Student: What is the target, and where does the binder sit on it?

Tutor: It is a cupin type-2 domain-containing protein from Symbiobacterium thermophilum. The site spans several strands and their neighboring loops.

Student: The target sequence is MQVQLIRSPKPTADGVSVEMIHSCQDMRVLLIQLSPGGEVPLATSSSSVSLQVVSGRCELVAGCEWVAAAAGTIWFYPPGEPFGVRATGEPATVLATYAPRP

The starting binder, a 92-residue minibinder, is NDPNRVIVRLGGQLVEVTRQQAIDLIKWYAKLIRKFIQAKRRGDRRRARRAREMLRQVERVLLSIFRQARRNARFQRLRRIFLRLRRFYRQQ

Predicted structure:
Amino acid sequence: MQVQLIRSPKPTADGVSVEMIHSCQDMRVLLIQLSPGGEVPLATSSSSVSLQVVSGRCELVAGCEWVAAAAGTIWFYPPGEPFGVRATGEPATVLATYAPRP
Amino acid sequence: NDPNRVIVRLGGQLVEVTRQQAIDLIKWYAKLIRKFIQAKRRGDRRRARRAREMLRQVERVLLSIFRQARRNARFQRLRRIFLRLRRFYRQQ
């Protein structure tokens, strides 16, 4: 069992910070920090993906639209389904989990 | 070196992109075009605008991948497929 404390990272010049905070055969977990206007490129995965908004507000991809999401929201994407996250007016922290490790 | 994988810079991050991921993005682009056409036919300007915005975003990602994968013949074949879809979309 491992325990991780999510710390606020320093802002980057690109408005996005991605840190791998856990990876094993069965899963990979990324911590995504977004400044306003920051965006993670649209992607797909061979794994199932979840995006959990830990703090702030952002937009997540739902099919063919960007949909607003706030802290306490978790979204699930089956393999092959496009996903993405972007911050608009405020910073956001998003936890991305892949199962299995991609 | 796996010819079905490229490492590219997207949004300031180095990422590995597989041929299958690029194919999935192209399929999504085609699906978005259909959604756009359906919204236009129904007079649903809001949905058409949202589809157009997403189409622009997917296009940006795919073009960035293909620009960085110029020496990868398998990815350049996918680029040609994507460009045909984009030409069709732009005529709509």

How are its variants judged?

Tutor: Every structure and outcome here is predicted, and none is measured. Each round is built on the current lead and compared with it.

Student: The first round is G12A+Q13W+L32A, in a loop, the second strand and the first helix.

Tutor: The predicted effect is negative. Binder Gly12 has no steady contact, Gln13 grazes target Val18, and Leu32 packs against target Cys64. The variant has no reliable pose, and the replacements cannot be judged separately.

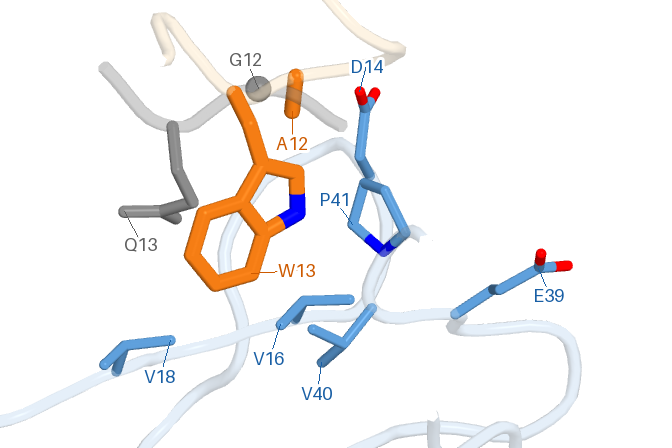
Q13W and G12A near target Asp14, Val16 and Val18, with old side chains gray, new ones orange and target residues blue. Here and below, any dashes link polar atoms that lie close in one sampled model; some don't hold up in repeat predictions, and the text doesn't count them.

Student: What about E53P, in the second helix?

Tutor: It is expected to reduce affinity. Binder Glu53 forms a salt bridge with target Arg86, and with proline the docking becomes uncertain. Proline removes the charge and tends to disrupt helices, so either could be responsible.

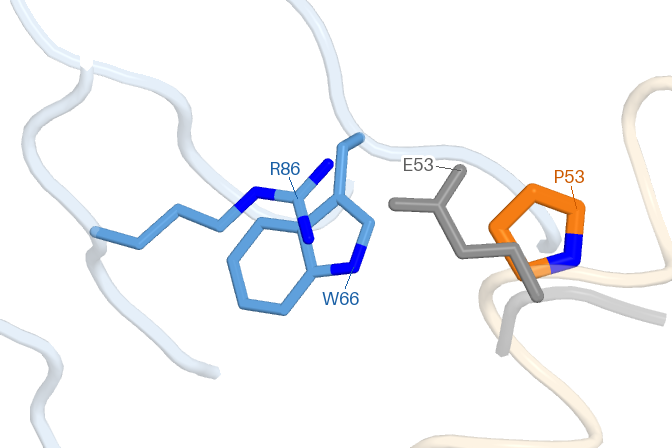
E53P beside target Trp66 and Arg86.

Student: And D24T+L32E+Q57I, across the first two helices?

Tutor: Predicted binding is greatly reduced, with no dependable pose. Binder Asp24 rests on target Thr44 and Leu32 on Cys64, while Gln57 only brushes target Glu39, Leu42, Trp66 and Arg86. Glutamate at 32 may be repelled by nearby target Glu65, but its share is unknown.

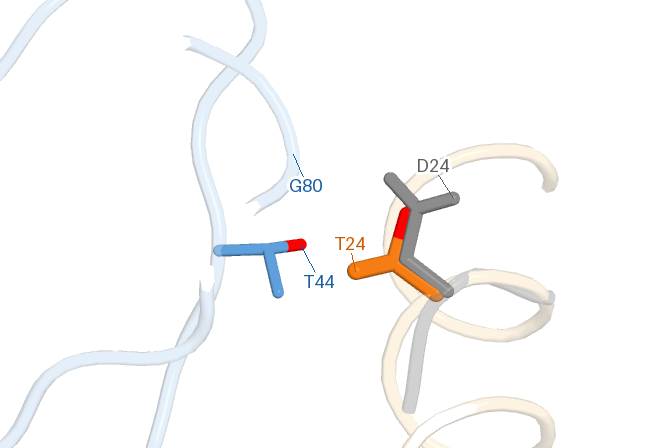
D24T near target Thr44 and Gly80, with the variant laid onto the earlier pose.

Student: How does E53R fare?

Tutor: It is computed to be unfavorable. The binder's acid opposite target Arg86 becomes a like charge, and no clear pose emerges. Arginine suits helices, so the lost acid is a plausible cause shared with proline.

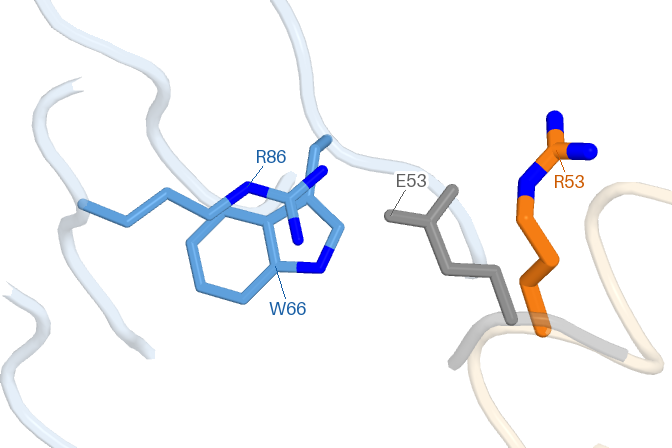
E53R with target Trp66 and Arg86.

Student: Next is L10F+L32N+V61A, in the binder's first strand and first two helices.

Tutor: This is expected to hurt. Binder Leu10 lies against target Pro41, Leu32 against Cys64, and the binder's Val61 skims target Pro41 and Leu42. These nonpolar contacts are all altered at once, and the unsettled model singles out none.

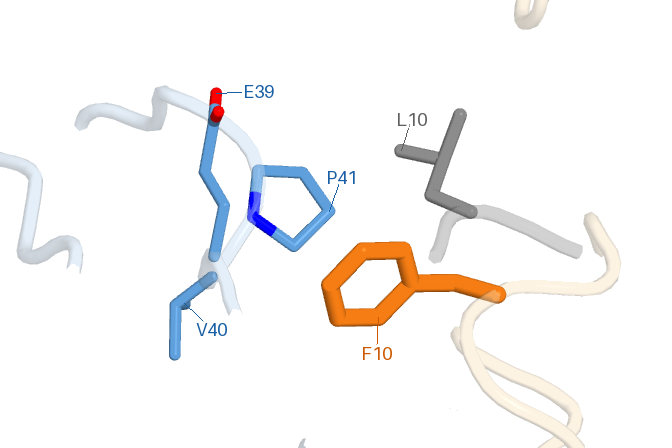
L10F near target Glu39, Val40 and Pro41, with the variant superimposed on the earlier pose.

Student: What does R47A do in the second helix?

Tutor: Predicted binding is essentially unchanged. Binder Arg47 pairs with target Glu65, whereas alanine makes no lasting contact. Binder Arg50 also pairs with that glutamate, which may make this bridge dispensable. The current lead keeps Arg47.

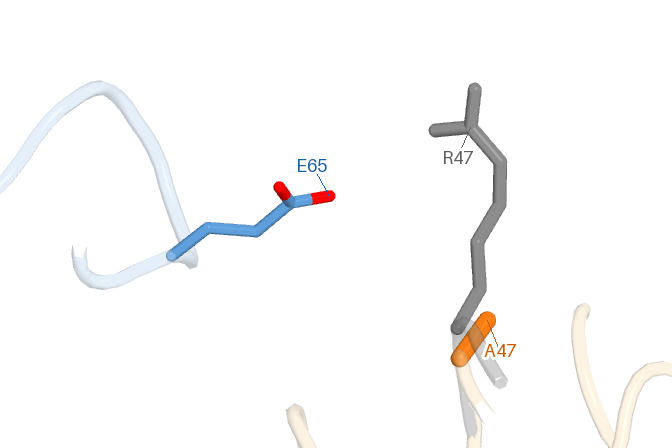
R47A beside target Glu65.

Student: And Q13W+W28M+L32W?

Tutor: The predicted effect is strongly negative. Binder Trp28, in the first helix, packs against target Leu42, Val61 and Pro82 and hydrogen-bonds to the Gly63 backbone. Methionine gives up that ring while positions 13 and 32 gain bulk. Any of these could explain why the binder cannot be placed reliably.

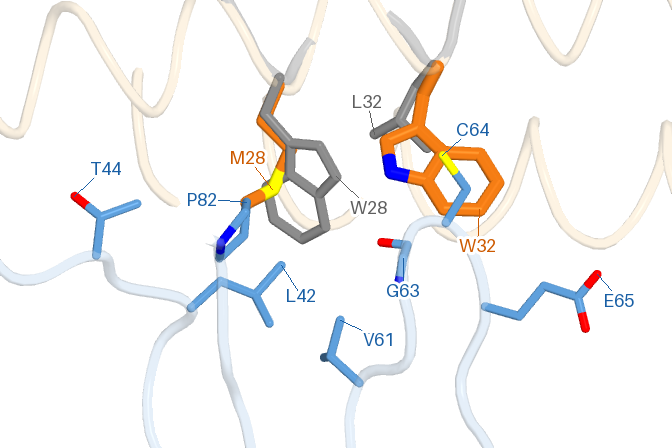
W28M and L32W near target Leu42, Val61, Cys64 and Pro82, with the variant laid onto the earlier pose.

Student: What happens with M54R, in the second helix?

Tutor: It is expected to reduce affinity sharply. Binder Met54 nestles against target Val61, Cys64, Glu65 and Trp66, and the arginine variant has no convincing pose. Burying a charge in this largely nonpolar patch is probably costly, even with Glu65 close by.

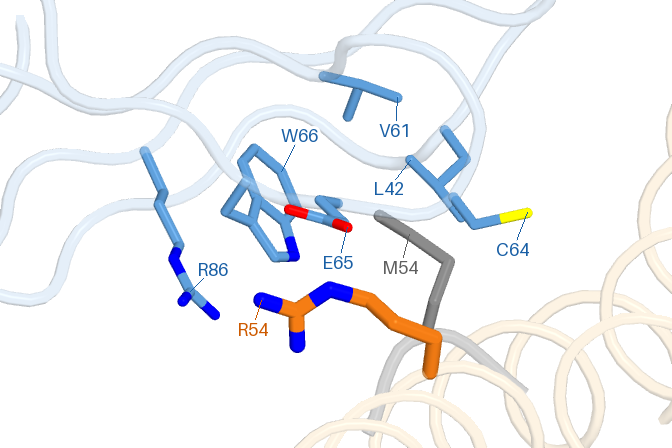
M54R among target Val61, Cys64, Glu65 and Trp66.

Student: How about L32Q?

Tutor: Predicted binding is reduced, and the docking is uncertain. With nothing else changed, this suggests that target Cys64 prefers the binder's nonpolar leucine to a polar amide of similar size.

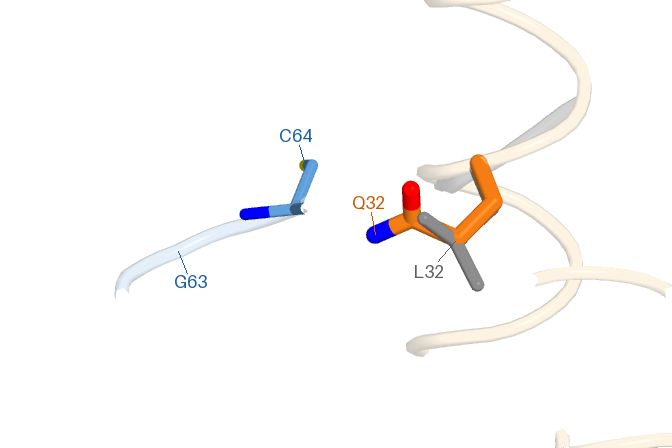
L32Q beside target Gly63 and Cys64.

Student: And Q13E?

Tutor: That is computed to be unfavorable. Binder Gln13 has only a glancing contact with target Val18, yet glutamate leaves no trustworthy pose. So light a contact does not explain the result.

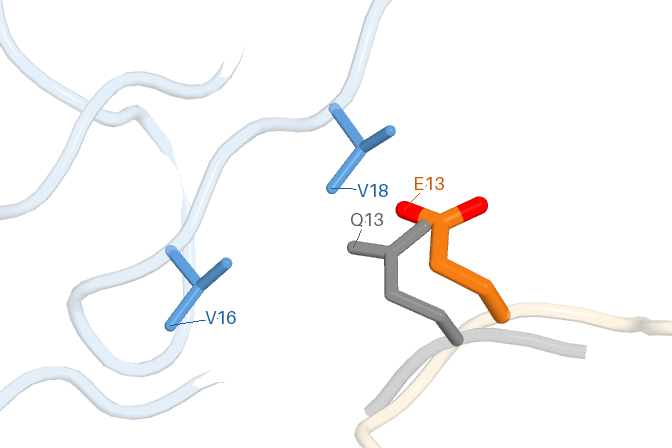
Q13E near target Val16 and Val18.

Student: What comes of Q21H+W28Q+Q57Y, in the first two helices?

Tutor: They are expected to hurt considerably. Binder Gln21 hydrogen-bonds to the backbone of target Thr44, Trp28 covers nonpolar surface, and Gln57 is barely engaged. The variant has no settled placement. Losing the ring at 28 may contribute, but so may the other replacements.

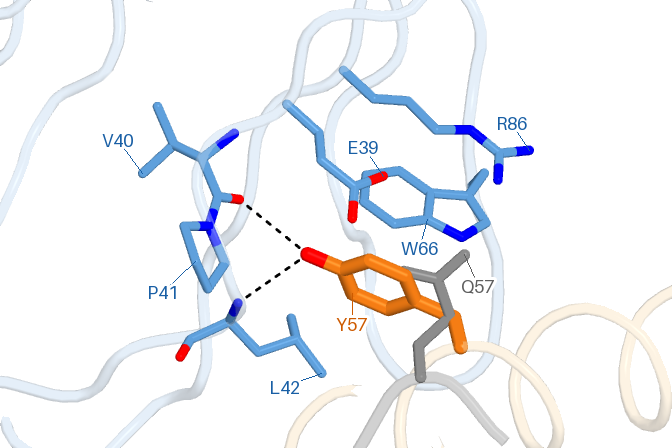
Q57Y near target Leu42, Trp66 and Arg86.

Student: What about Q57I alone?

Tutor: Its predicted effect is negative, again without a reliable pose. Binder position 57 lies near charged target Glu39 and Arg86, and isoleucine may fit poorly because it offers them no polar partner.

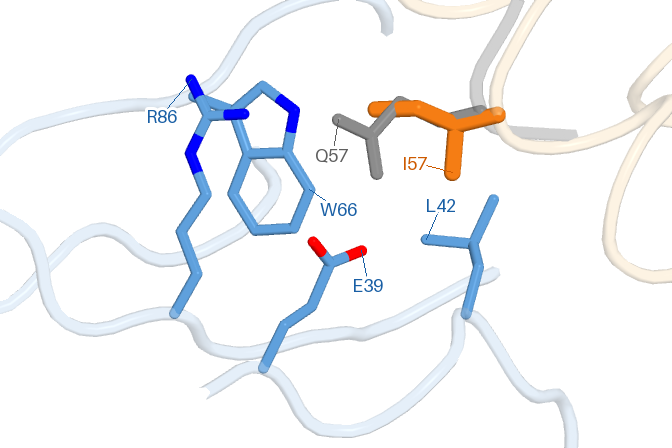
Q57I among target Glu39, Leu42, Trp66 and Arg86.

Student: Then comes Q13K+R50F+E53L, in the second strand and second helix.

Tutor: The set is computed to be highly unfavorable. Binder Arg50 bridges to target Glu65 and Glu53 to target Arg86, and neither nonpolar substitute can form such a pair. That could account for the uncertain docking, though Lys13 may contribute.

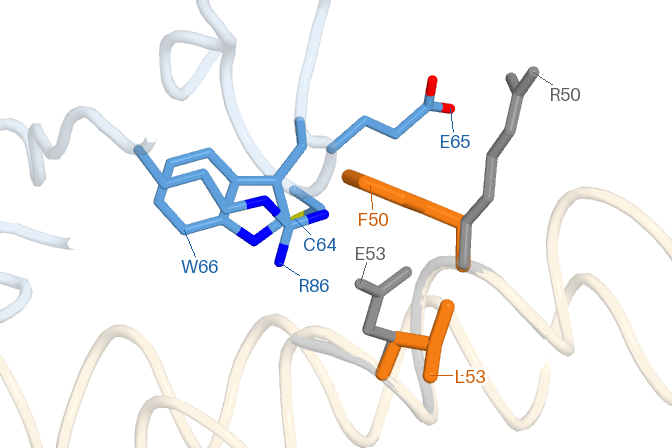
R50F and E53L near target Glu65 and Arg86, with the variant superimposed on the earlier pose.

Student: And Q13W+R50Y+V61W?

Tutor: Predicted binding is reduced. Large rings replace the binder's lightly touching Gln13 and Val61, and tyrosine removes the charge facing target Glu65. Without a credible pose, crowding cannot be distinguished from the lost salt bridge.

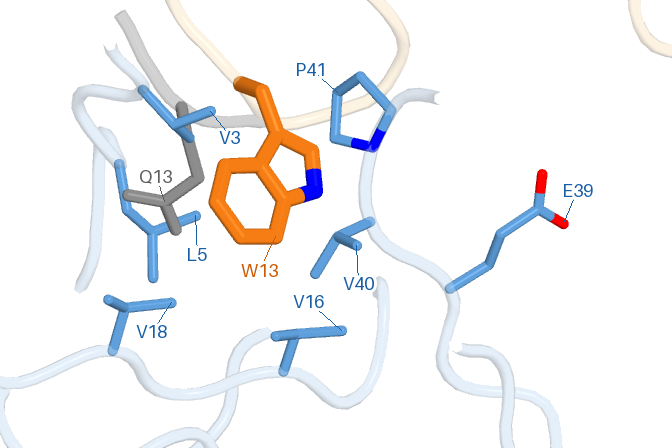
Q13W near target Val16, Val18 and Pro41.

Student: What does Q57D do?

Tutor: It is expected to enhance affinity. Where the binder's glutamine only brushed the surface, Asp57 hydrogen-bonds to target Trp66 and forms a salt bridge with Arg86. A short acid seems well matched to the indole NH and the positive charge. This variant becomes the current lead.

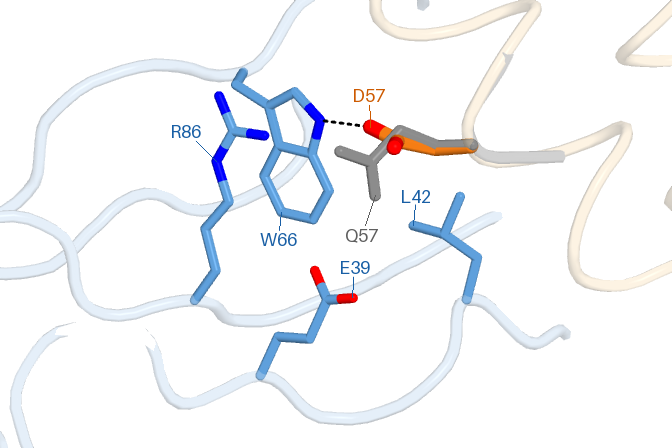
Q57D with target Glu39, Leu42, Trp66 and Arg86.

Student: How does V58L, next door, compare?

Tutor: The predicted effect is negative. Binder Val58 scarcely reaches target Leu42, while leucine packs against it. The added contact does not explain the decline, and Val58 stays.

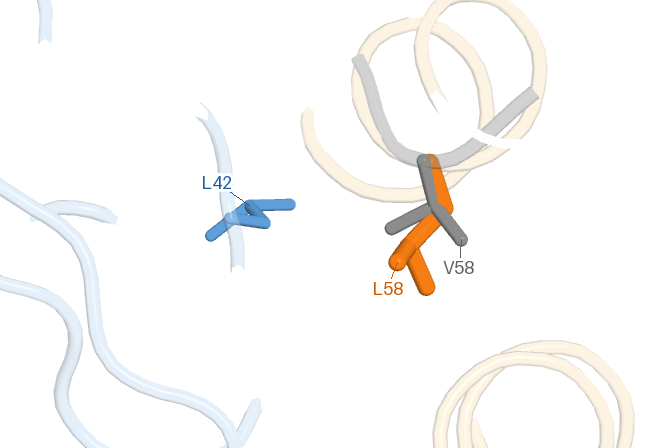
V58L beside target Leu42.

Student: What about Q21N+W28F+R90Q, in the first and third helices?

Tutor: Predicted binding is greatly improved. Binder Asn21 hydrogen-bonds to target Thr44, where glutamine bonded to that residue's backbone. Phe28 packs against target Gly63, Cys64 and Pro82, giving up tryptophan's hydrogen bond and its contacts with Leu42 and Val61. Position 90 has no steady contact either way. Elsewhere, binder Leu10 leaves target Pro41 and Met54 leaves Cys64.

The shorter side chains may let the first helix seat better, but no replacement can be credited alone. All three join Asp57 in the current lead.

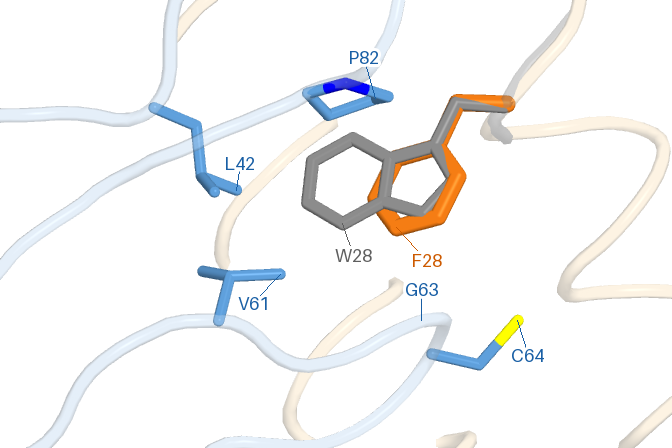
W28F among target Leu42, Val61, Gly63, Cys64 and Pro82.

Student: And D24H, in the first helix?

Tutor: It is expected to hurt. In the current lead, binder Asp24 packs against target Thr44 and Gly80 and hydrogen-bonds to Thr44. Histidine keeps the packing without the bond, and binder Asn21 now bonds to Thr44 through its backbone instead of its side chain. The small acid probably supports this polar network better.

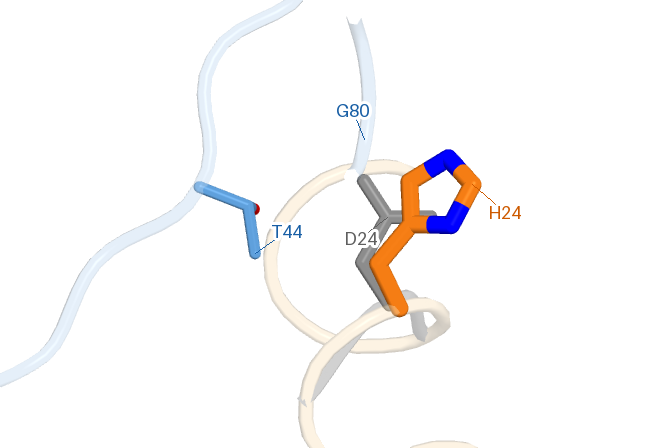
D24H beside target Thr44 and Gly80.

Student: What is the outcome of D57Y?

Tutor: It is computed to be very unfavorable. Binder Tyr57 packs against target Leu42 and Trp66 and hydrogen-bonds to the Leu42 backbone, but aspartate's bonds to Trp66 and Arg86 vanish. Binder Leu10 gains contact with target Pro41, and Leu25 with Leu42 and Pro82, while Met54 loses Leu42. The new packing apparently cannot make up for those losses.

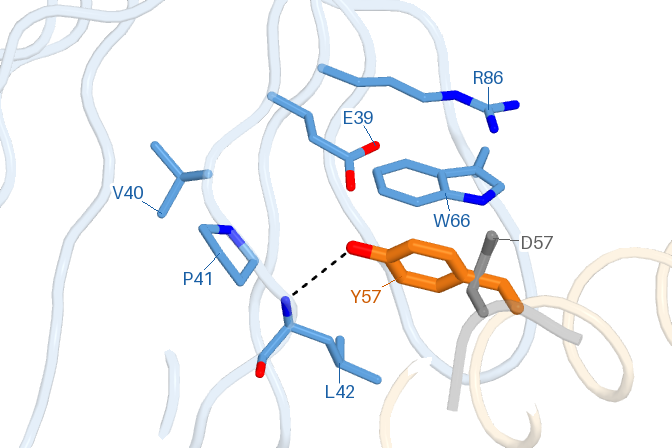
D57Y among target Leu42, Trp66 and Arg86.

Student: Which design is best overall?

Tutor: The one carrying Q21N+W28F+Q57D+R90Q. Its predicted binding is far better than the starting design's, and its interface is modelled with confidence.

Its sequence is NDPNRVIVRLGGQLVEVTRQNAIDLIKFYAKLIRKFIQAKRRGDRRRARRAREMLRDVERVLLSIFRQARRNARFQRLRRIFLRLRRFYQQQ

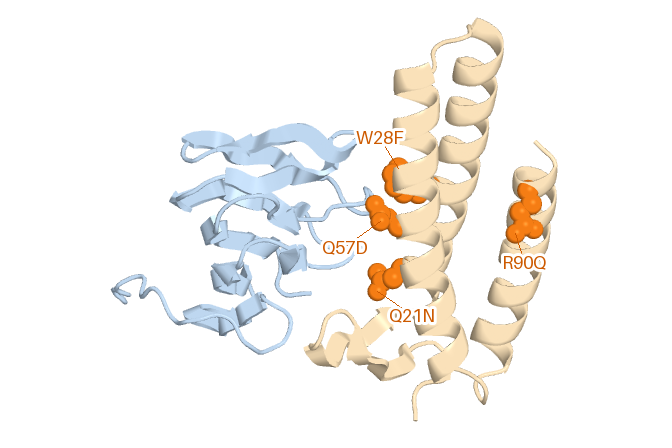
The final complex, with the target pale blue, the binder pale orange and side chains that differ from the start as orange spheres.

Student: So what does this target want from a binder?

Tutor: The predictions favor a nonpolar center with well-matched polar partners around it. Binder Met54 covers target Leu42, Val61 and Trp66, Phe28 lies against Gly63, Cys64 and Pro82, and Leu32 also meets Cys64. A short acid at 57 serves target Trp66 and Arg86, while Asn21 and Asp24 hydrogen-bond to Thr44. The support for Asn21 and Phe28 comes only from a combined change.

At the edges, binder Arg50 and Arg47 pair with target Glu65, though Arg47 appears dispensable, and Arg60, never varied, pairs with Glu39. The predictions also favor keeping binder Gln13 and Glu53, although Glu53's bridge to Arg86 is not among the final contacts.

They disfavor arginine at binder position 54, a polar side chain at 32, proline or arginine at 53, and isoleucine or tyrosine at 57. Histidine at 24 and leucine at 58 are also predicted to hurt, so a larger side chain is no sure gain, even when it touches more of the target.